# Fitting a helical minibinder to a sheet and an acidic loop

How can a small helical protein grip a surface where greasy and charged side chains sit side by side? That was the problem posed by a DUF7480 domain-containing protein from Mixta. Its site combined beta strands of mixed polarity with a loop carrying both acidic and hydrophobic residues, so a binder had to cover nonpolar patches without stranding polar groups away from water.

Target sequence: MNWIRLIYLTVSLVGLTACESSILDIYPANVITVGENVCVLIAAEENEFLNGIQIVEAGQEKEAWRKYFDYQTTKDPIRLYPDRCVPDFGYAWQTGKAYSFLTETFYRDKEKVGGRNFTATFTLYRVDGKLMATRI

Starting binder, 88 residues: NDEIKKKIKKVIKKVEKFIKYLSKFDDKQFKIIKKQLKKLLKRLKDLEKNPKGSEEELELLVLQANAFEVLIFIYPQLYERKKKKLNQ

The two are predicted to dock like this:
């Protein structure tokens, strides 16, 4: 009874929609707190470097904060690592707010061109004095 | 209390508008976001039925709705930019 109806519905939906379901090249970023610091993490690959970041505060969306580099002319680009925070360049985080953190990357690799976009959209708040970040 | 209920109703209206707006996009990422918003909406409606002692949870749910608001500002712009590139 239940298995036949579930299999029928699942097979039909997957077969019809799988090919065109995702045109967005947006990778998830994670966010944690380390003491009083906000730390955005991405699954950076070997030879992946920072092109720039954009931080948008909910309610202030037209006033996005940005820091970008010219990856074609940058002599010493910032390398990204999967176990290190993405640099936020001293952004003034405020508790009781929600944010989106966009990280744009590029490769310096013989076989890879271009780069990736990562987002973390999260709330920043306090529970019993402890700084907390929760991704949606 | 009537003030808490009024605030909950306001957030419910906001979340319902987000769900309606996202329904015009035919993309898996927007379907995932819409599913998350429906879970938030359900929690808000449950809170509306029993609002006593809900102020701390409501504050967190309002903050979550604000996070979705900024996501809904960014993702459609990225989607439309990518769609234009593919149609070239």
């Amino acid at each position: 009874m239940n298995w036949i109806r579930l299999i029928y519905l699942t097979v039909s939906l997957v077969g019809l929609t799988a090919c065109e379901s995702s045109i967005l090249d947006i990778y998830p970023a994670n966010v944690i707190t380390v003491g009083e610091n906000v730390c955005v993490l991405i699954a950076a690959e070997e030879n992946e470097f920072l092109n720039g970041i954009q931080i948008v505060e909910a309610g202030q969306e037209k006033e996005a904060w940005r820091k970008y580099f010219d990856y074609q002319t940058t002599k010493d680009p910032i390398r990204l690592y999967p176990d290190r925070c993405v640099p936020d360049f001293g952004y003034a985080w405020q508790t009781g707010k929600a944010y989106s953190f966009l990280t744009e990357t590029f490769y310096r690799d013989k076989e890879k061109v271009g780069g990736r976009n990562f987002t973390a959209t999260f709330t920043l708040y306090r529970v019993d004095g402890k700084l907390m970040a929760t991704r949606i | 209390n009537d003030e808490i209920k009024k605030k909950i109703k306001k957030v419910i209206k906001k979340v319902e508008k987000f769900i309606k707006y996202l329904s015009k996009f035919d993309d898996k990422q927007f379907k995932i976001i819409k599913k998350q918003l429906k879970k938030l909406l359900k929690r808000l409606k449950d809170l509306e039925k029993n609002p006593k002692g809900s102020e701390e949870e409501l504050e967190l749910l309002v903050l979550q709705a604000n996070a979705f608001e900024v996501l809904i500002f960014i993702y459609p712009q990225l989607y439309e930019r990518k769609k234009k590139k593919l149609n070239q």

Every structure and outcome here was computed, and no affinity was measured.

At the start, the binder's third helix lay across the target's strands. Its far end, together with the beginning of the second helix, met the target loop around Ser21 to Ile26. A script chose the edits, and each variant was compared with the incumbent, the best design up to that point.

## 1. V70K + L71A + L86Q

With V70K + L71A + L86Q in place, predicted binding fell sharply. The binder's Val70 had rested against target Val56, Ala58, Glu61 and Ser100, its Leu71 against Thr121 and Ile136, and its Leu86 against Ile23. The variant could not be placed reliably on the target. Each edit weakened a hydrophobic surface, so the blame could not be pinned on one.

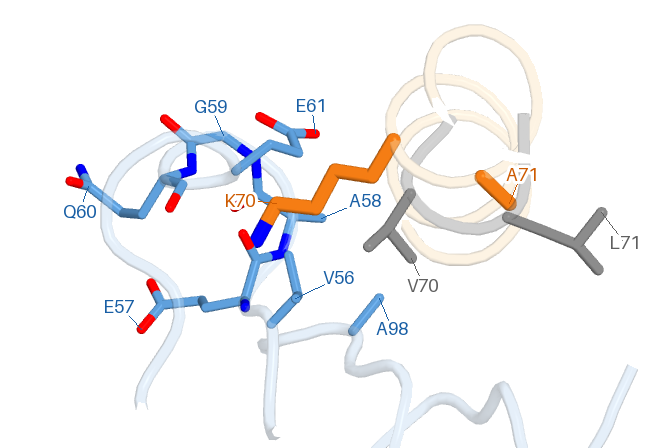
V70K and L71A laid onto the earlier pose near target Val56, Ala58 and Glu61, with old side chains gray, new ones orange and target residues blue. Each close-up shows one of several predicted models, with close polar atoms joined by dashes; the text follows the consensus of the predictions, so the two can differ.

## 2. Q29K

Q29K was predicted to stabilize the complex. At the start of the binder's second helix, Gln29 had touched only target Leu24. Lysine also reached Ser22 and Ile26 and hydrogen-bonded to the backbone of Leu24 and Ile26. Its long, flexible chain probably let the amine find the loop's carbonyl oxygens. The binder's Tyr75 meanwhile traded its packing against target Thr119 for Leu24. This variant became the incumbent.

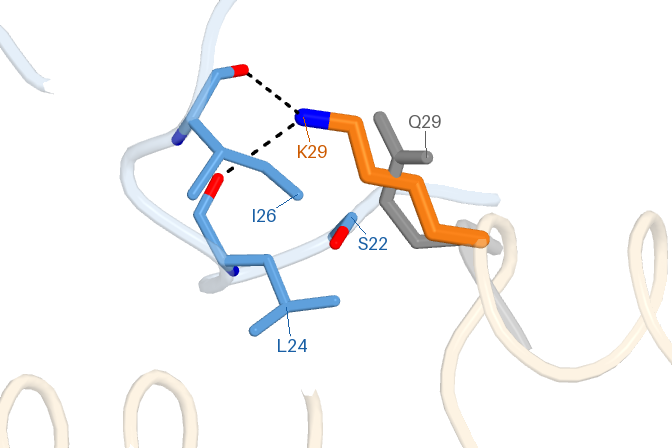
Q29K beside target Ser22, Leu24 and Ile26.

## 3. K28M + I74V + K83A

In this binder, K28M + I74V + K83A greatly reduced modelled binding. The binder's Lys28 had met target Glu20 and Ser21, with a backbone hydrogen bond to the serine, and its Lys83 had touched Ile23. Neither replacement kept a lasting contact, although Val74 held target Val56 and added Ser100. The binder moved, and its Asp27 lost its hydrogen bonds to target Ser22 and Ile23, suggesting a loosened hold on the loop.

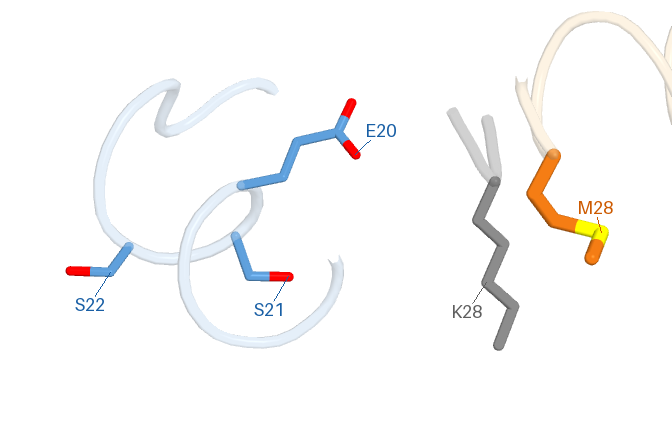
K28M near target Glu20, Ser21 and Ser22.

## 4. K31W + Y75F + K83Y

K31W + Y75F + K83Y made the design bind far worse in the prediction. Gone were the salt bridge from binder Lys31 to target Glu20, the hydrogen bond from binder Tyr75 to target Thr119, and the contact of binder Lys83 with target Ile23. None of the new rings settled on the target, and the binder shifted. Aromatic bulk apparently could not replace the lost polar groups.

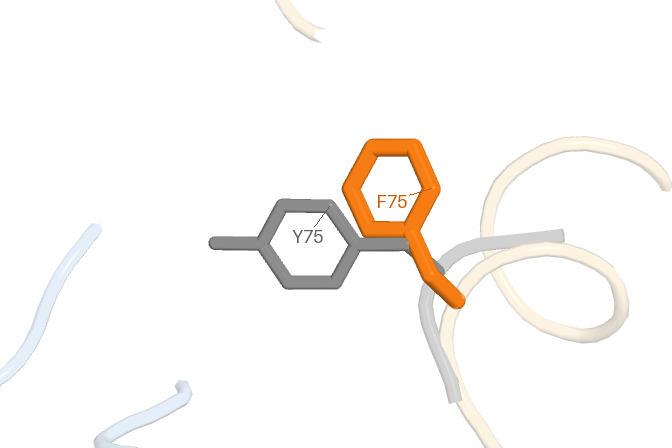
Y75F, with the old binder laid onto the new pose and no target residue near enough to draw.

## 5. Q64A

The Q64A variant's predicted affinity decreased steeply. Glutamine and alanine alike only grazed target Thr123 from the binder's third helix, so local contacts did not explain the result. Farther away, binder Lys28 and Lys29 lost part of their grip on the target loop.

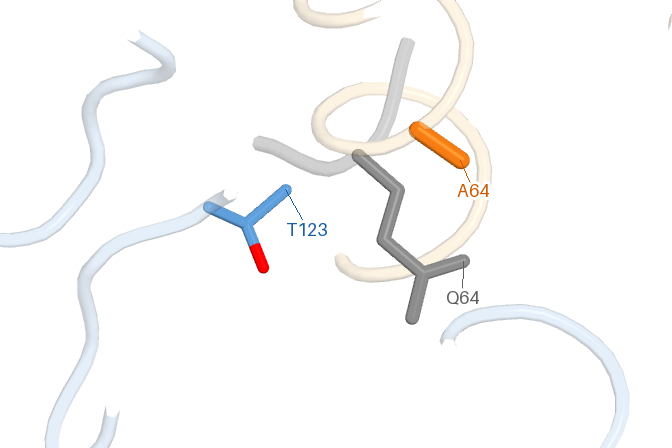
Q64A beside target Thr123.

## 6. D27R + F68Y + L71Q

With D27R + F68Y + L71Q, computed binding fell. The binder's Tyr68 still touched target Ile136, and its Gln71 still met Thr121 and Ile136. The visible damage was at the loop: binder Asp27 had hydrogen-bonded to target Ser22 and the Ile23 backbone, whereas arginine found no lasting partner, and neighboring Lys28 let go too. Losing a short hydrogen-bond acceptor was a plausible cause, though it was not tested alone.

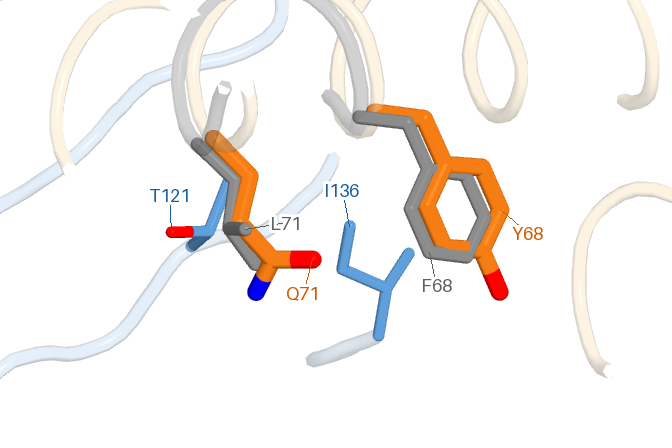
L71Q and F68Y near target Thr121 and Ile136.

## 7. F73R

F73R strongly destabilized the modelled complex. On the binder's third helix, Phe73 had lain against target Glu61. Arginine might have seemed a natural partner for that acid, but it instead touched target Val56 and hydrogen-bonded to the Lys62 backbone. Even easing the like-charge encounter between binder Glu69 and target Glu61 did not compensate. A flat ring may have covered this spot better than a flexible, charged chain.

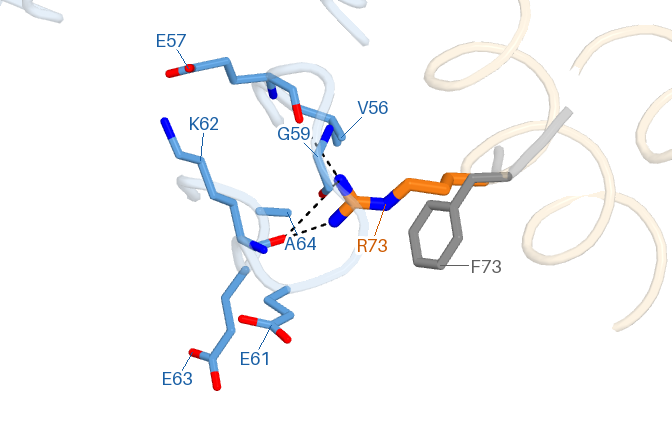
F73R among target Val56, Glu61 and Lys62.

## 8. F30L + F73Q + R81K

In this binder, F30L + F73Q + R81K cut predicted binding heavily. Binder Leu30 still met target Leu24, and binder Gln73 still met Glu61. Lys81 lost the faint contact that the binder's arginine had made with target Glu104 and Asn117. Such small differences left the large drop unexplained, though the loss of aromatic surface may have mattered.

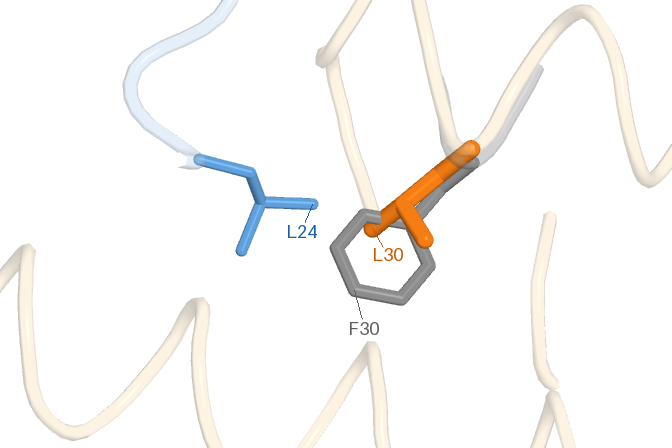
F30L against target Leu24.

## 9. V70D

V70D was predicted to make the design bind far worse. The binder's Val70 had nestled among target Val56, Ala58 and Ser100, and with aspartate there no dependable arrangement of the complex emerged. Burying a carboxylate on this mostly nonpolar patch, close to target Glu61, probably cost too much in desolvation and repulsion.

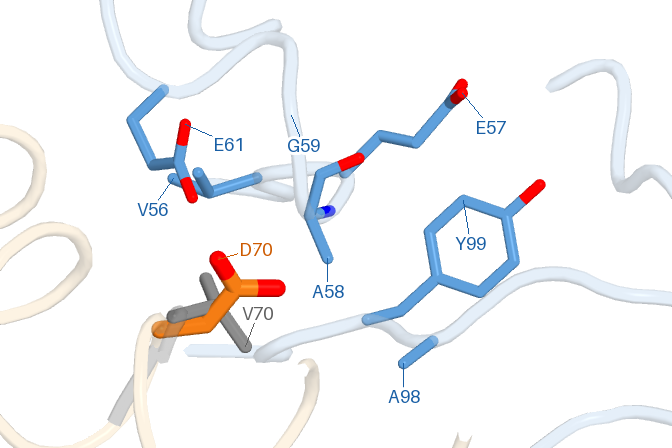
V70D laid onto the earlier pose near target Val56, Ala58 and Glu61.

## 10. Y75F + Y79L + K83W

The computed affinity of the Y75F + Y79L + K83W variant decreased sharply. Between them, binder Tyr75, Tyr79 and Lys83 had covered target Ile23, Leu24 and Ile26, with Tyr75 also hydrogen-bonding to Thr119. All the replacements came away as the binder repositioned, and its Asp27 lost hold as well. Hydrophobicity alone seemed insufficient for this part of the loop.

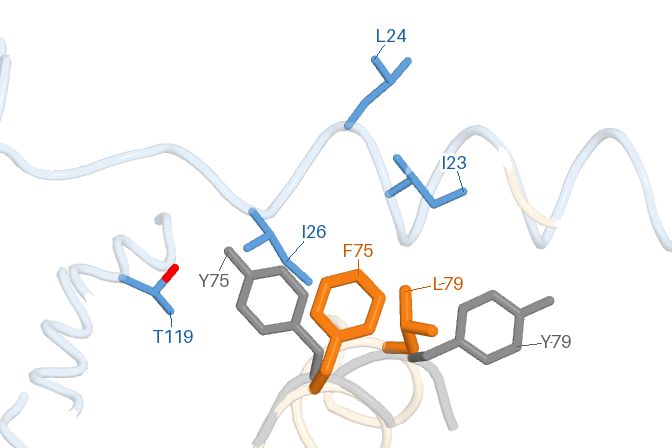
Y75F and Y79L near target Ile23, Leu24, Ile26 and Thr119.

## 11. D27L + L63N + L71Q

With D27L + L63N + L71Q in place, predicted binding plunged, and the binder's placement became uncertain. Leucine could not reproduce the side-chain hydrogen bonding of binder Asp27 at the target loop. Polar amides also replaced binder Leu63, which had covered target Gly96, Lys97 and Thr123, and Leu71, which had covered Thr121 and Ile136. The chemistry was probably mismatched in both regions.

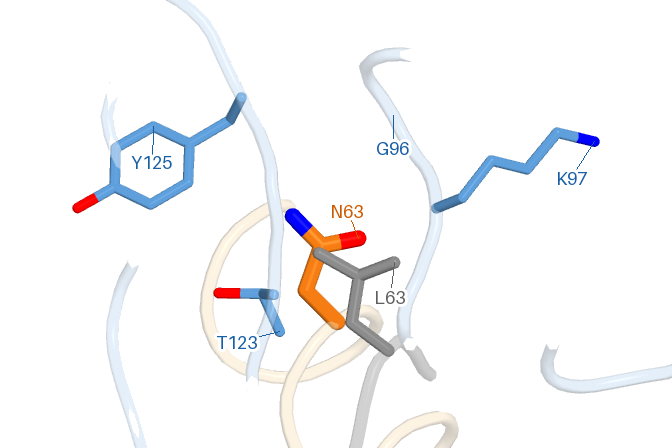
L63N near target Gly96, Lys97, Thr123 and Tyr125.

## 12. K28F + L60V + F73Y

K28F + L60V + F73Y destabilized the predicted complex. Binder Phe28 kept the lysine's contacts with target Glu20 and Ser21, including the backbone hydrogen bond, and binder Tyr73 stayed against Glu61. Val60, however, no longer reached target Tyr125 as leucine had. The shorter chain may have been responsible, as may the removal of a positive charge beside target Glu20.

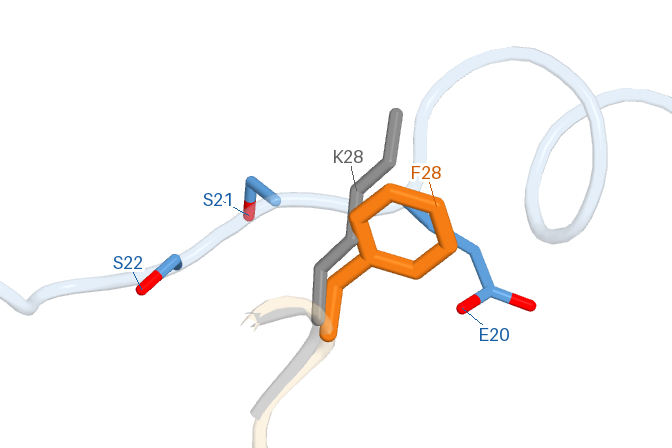
K28F beside target Glu20, Ser21 and Ser22.

## 13. K29Y + F73V + K82R

In this binder, K29Y + F73V + K82R lowered modelled binding by a wide margin. Binder Tyr29 kept the hydrogen bond to the target's Ile26 backbone but lost the one to Leu24. Binder Arg82 exchanged the lysine's salt bridge with target Asp25 for a hydrogen bond to the Ile23 backbone, while Val73 offered target Glu61 a smaller surface. Any of these could have contributed.

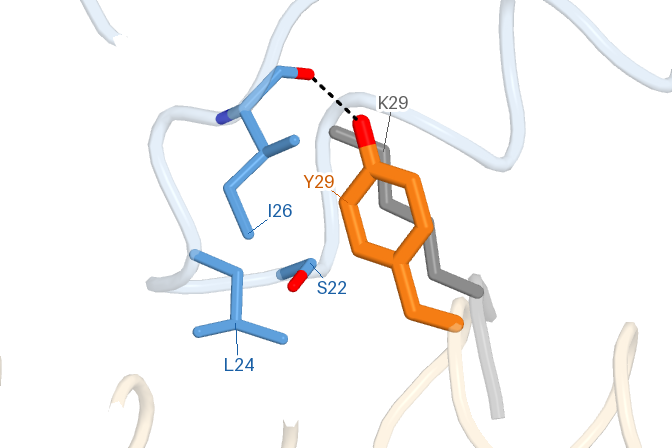
K29Y beside target Ser22, Leu24 and Ile26.

## 14. N66S

N66S left the design predicted to bind about as well as before. Both asparagine and serine merely brushed target Ala58 and Ala98 from the binder's third helix, so swapping small polar side chains probably changed little. Binder Leu63 picked up target Tyr125, but the incumbent stayed.

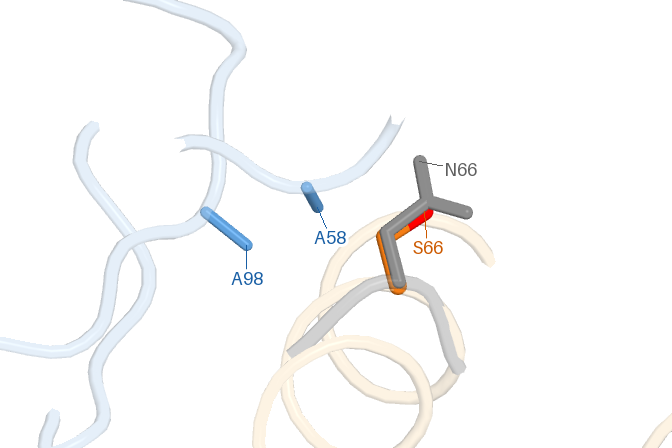
N66S near target Ala58 and Ala98.

## 15. K29E

The K29E variant's predicted affinity decreased drastically. Where binder Lys29 had hydrogen-bonded to the backbone of target Leu24 and Ile26, glutamate only skimmed Ser22. The binder shifted and its Asp27 contacts vanished. A carboxylate cannot donate hydrogen bonds to carbonyls, and the loop's acidic residues probably repelled it too.

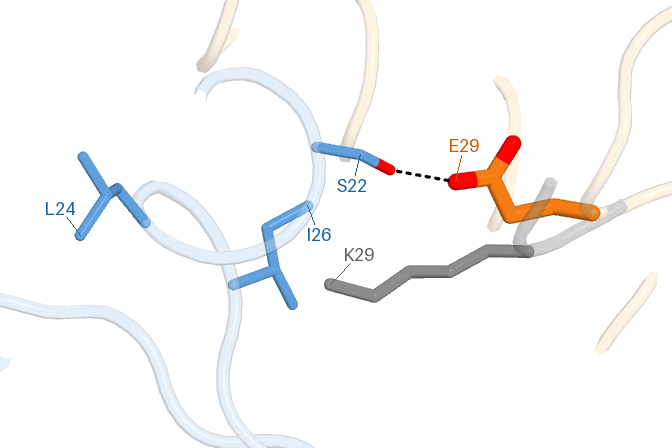
K29E near target Ser22, Leu24 and Ile26.

## 16. K29R + R81K + K83P

With K29R + R81K + K83P, computed binding fell a long way. Binder Arg29 touched target Ile23 and Leu24 but made none of the lysine's hydrogen bonds. Binder positions 81 and 83 lost contact, and the complex rearranged. Positive charge at position 29 may not have been enough, although proline could also have disrupted the end of the third helix.

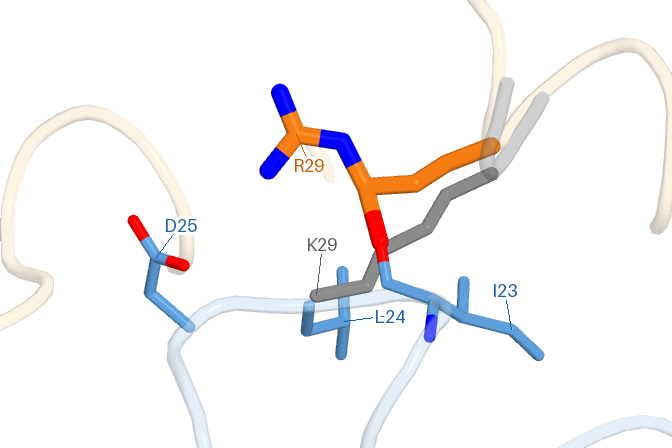
K29R near target Ile23, Leu24 and Asp25, with the old binder laid onto the new pose.

## 17. I74M + L78F + L86M

I74M + L78F + L86M was predicted to destabilize the complex severely. Binder Met74 gave up the isoleucine's contact with target Val56 and only grazed Gln54 and Ser100. Binder Phe78 kept target Ile26 and added Leu24, but Met86 left Ile23. The binder moved and its Asp27 hydrogen bonds broke. All the replacements were hydrophobic, which suggested a problem of shape.

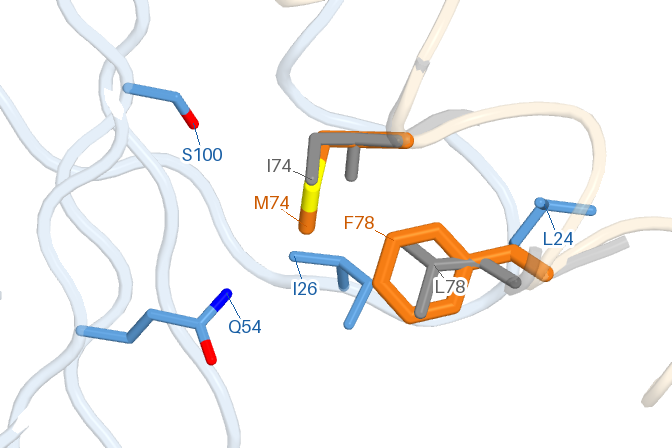
L78F and I74M near target Leu24, Ile26, Gln54 and Ser100, with the old binder laid onto the new pose.

## 18. L60M + V70A + F73W

In this binder, L60M + V70A + F73W boosted predicted binding. Binder Met60 retained target Tyr125, while Ala70 kept Ala58 and Ser100, released Val56 and gained Tyr99. Binder Trp73 spread over target Val56, Glu61 and Lys62 and hydrogen-bonded to the Glu61 backbone. The binder's Ile74 also gained target Gln54 and Leu102, though its Leu71 lost Ile136 and its Tyr75 lost Leu24.

The smaller residue at position 70 may have made room for the larger ring one helical turn away, but no edit was tested separately. All three were carried forward in the new incumbent.

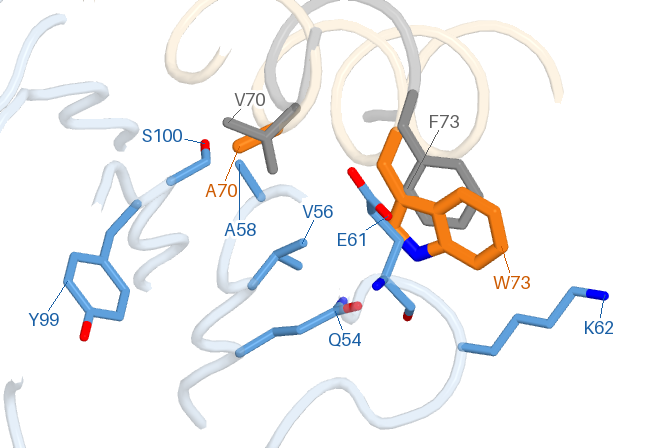
V70A and F73W near target Val56, Ala58, Glu61, Lys62, Tyr99 and Ser100.

## 19. E69K + A70T + R81N

E69K + A70T + R81N made the design bind far worse in the model. Binder Lys69 removed the like-charge pairing with target Glu61 but formed no salt bridge. Binder Thr70 regained target Val56 and lost Tyr99, Ile74 slipped off Gln54 and Leu102, and Asn81 gave up the salt bridge that arginine had by then formed with target Glu104. Crowding at position 70 and the lost ion pair were both plausible causes. The incumbent stayed.

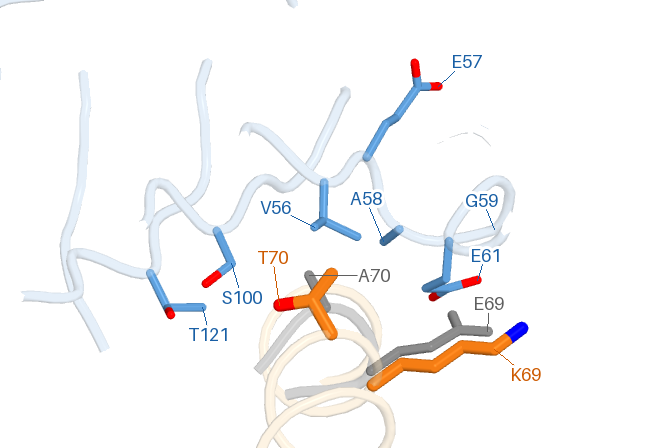
A70T and E69K near target Val56, Ala58, Glu61 and Ser100.

## What this target wants from a binder

The best design was variant 18, which carried Q29K + L60M + V70A + F73W. It was predicted to bind far better than the starting binder, with a confidently modelled interface.

Final sequence: NDEIKKKIKKVIKKVEKFIKYLSKFDDKKFKIIKKQLKKLLKRLKDLEKNPKGSEEELEMLVLQANAFEALIWIYPQLYERKKKKLNQ

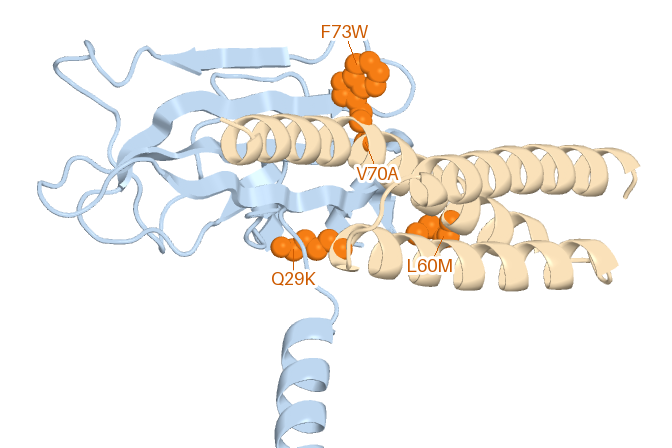
The final complex, with the target pale blue, the binder pale orange and side chains that differed from the start as orange spheres.

At the target's loop, the predictions favored well-placed polar groups. Lysine at binder position 29, donating to the loop backbone, was the only gain traced to a single edit. The best design also kept Asp27 bonded to target Ser22 and Ile23, with Lys31 and Lys82 paired to target Glu20 and Asp25. Binder Tyr75 and Tyr79 covered the loop's hydrophobic side chains.

Across the strands, the predictions favored a closely fitted nonpolar face: a small, uncharged residue at binder position 70 together with tryptophan at 73, supported by Met60, Leu63, Leu71, Ile74 and Leu78. Binder Arg81 added a salt bridge to target Glu104. Support for most of these positions came from contacts and combined edits, so their individual importance remained uncertain.

The clearest things to avoid, according to the predictions, were acids at binder positions 29 and 70, arginine at 73, and trimming Gln64 to alanine despite its slight contact with the target.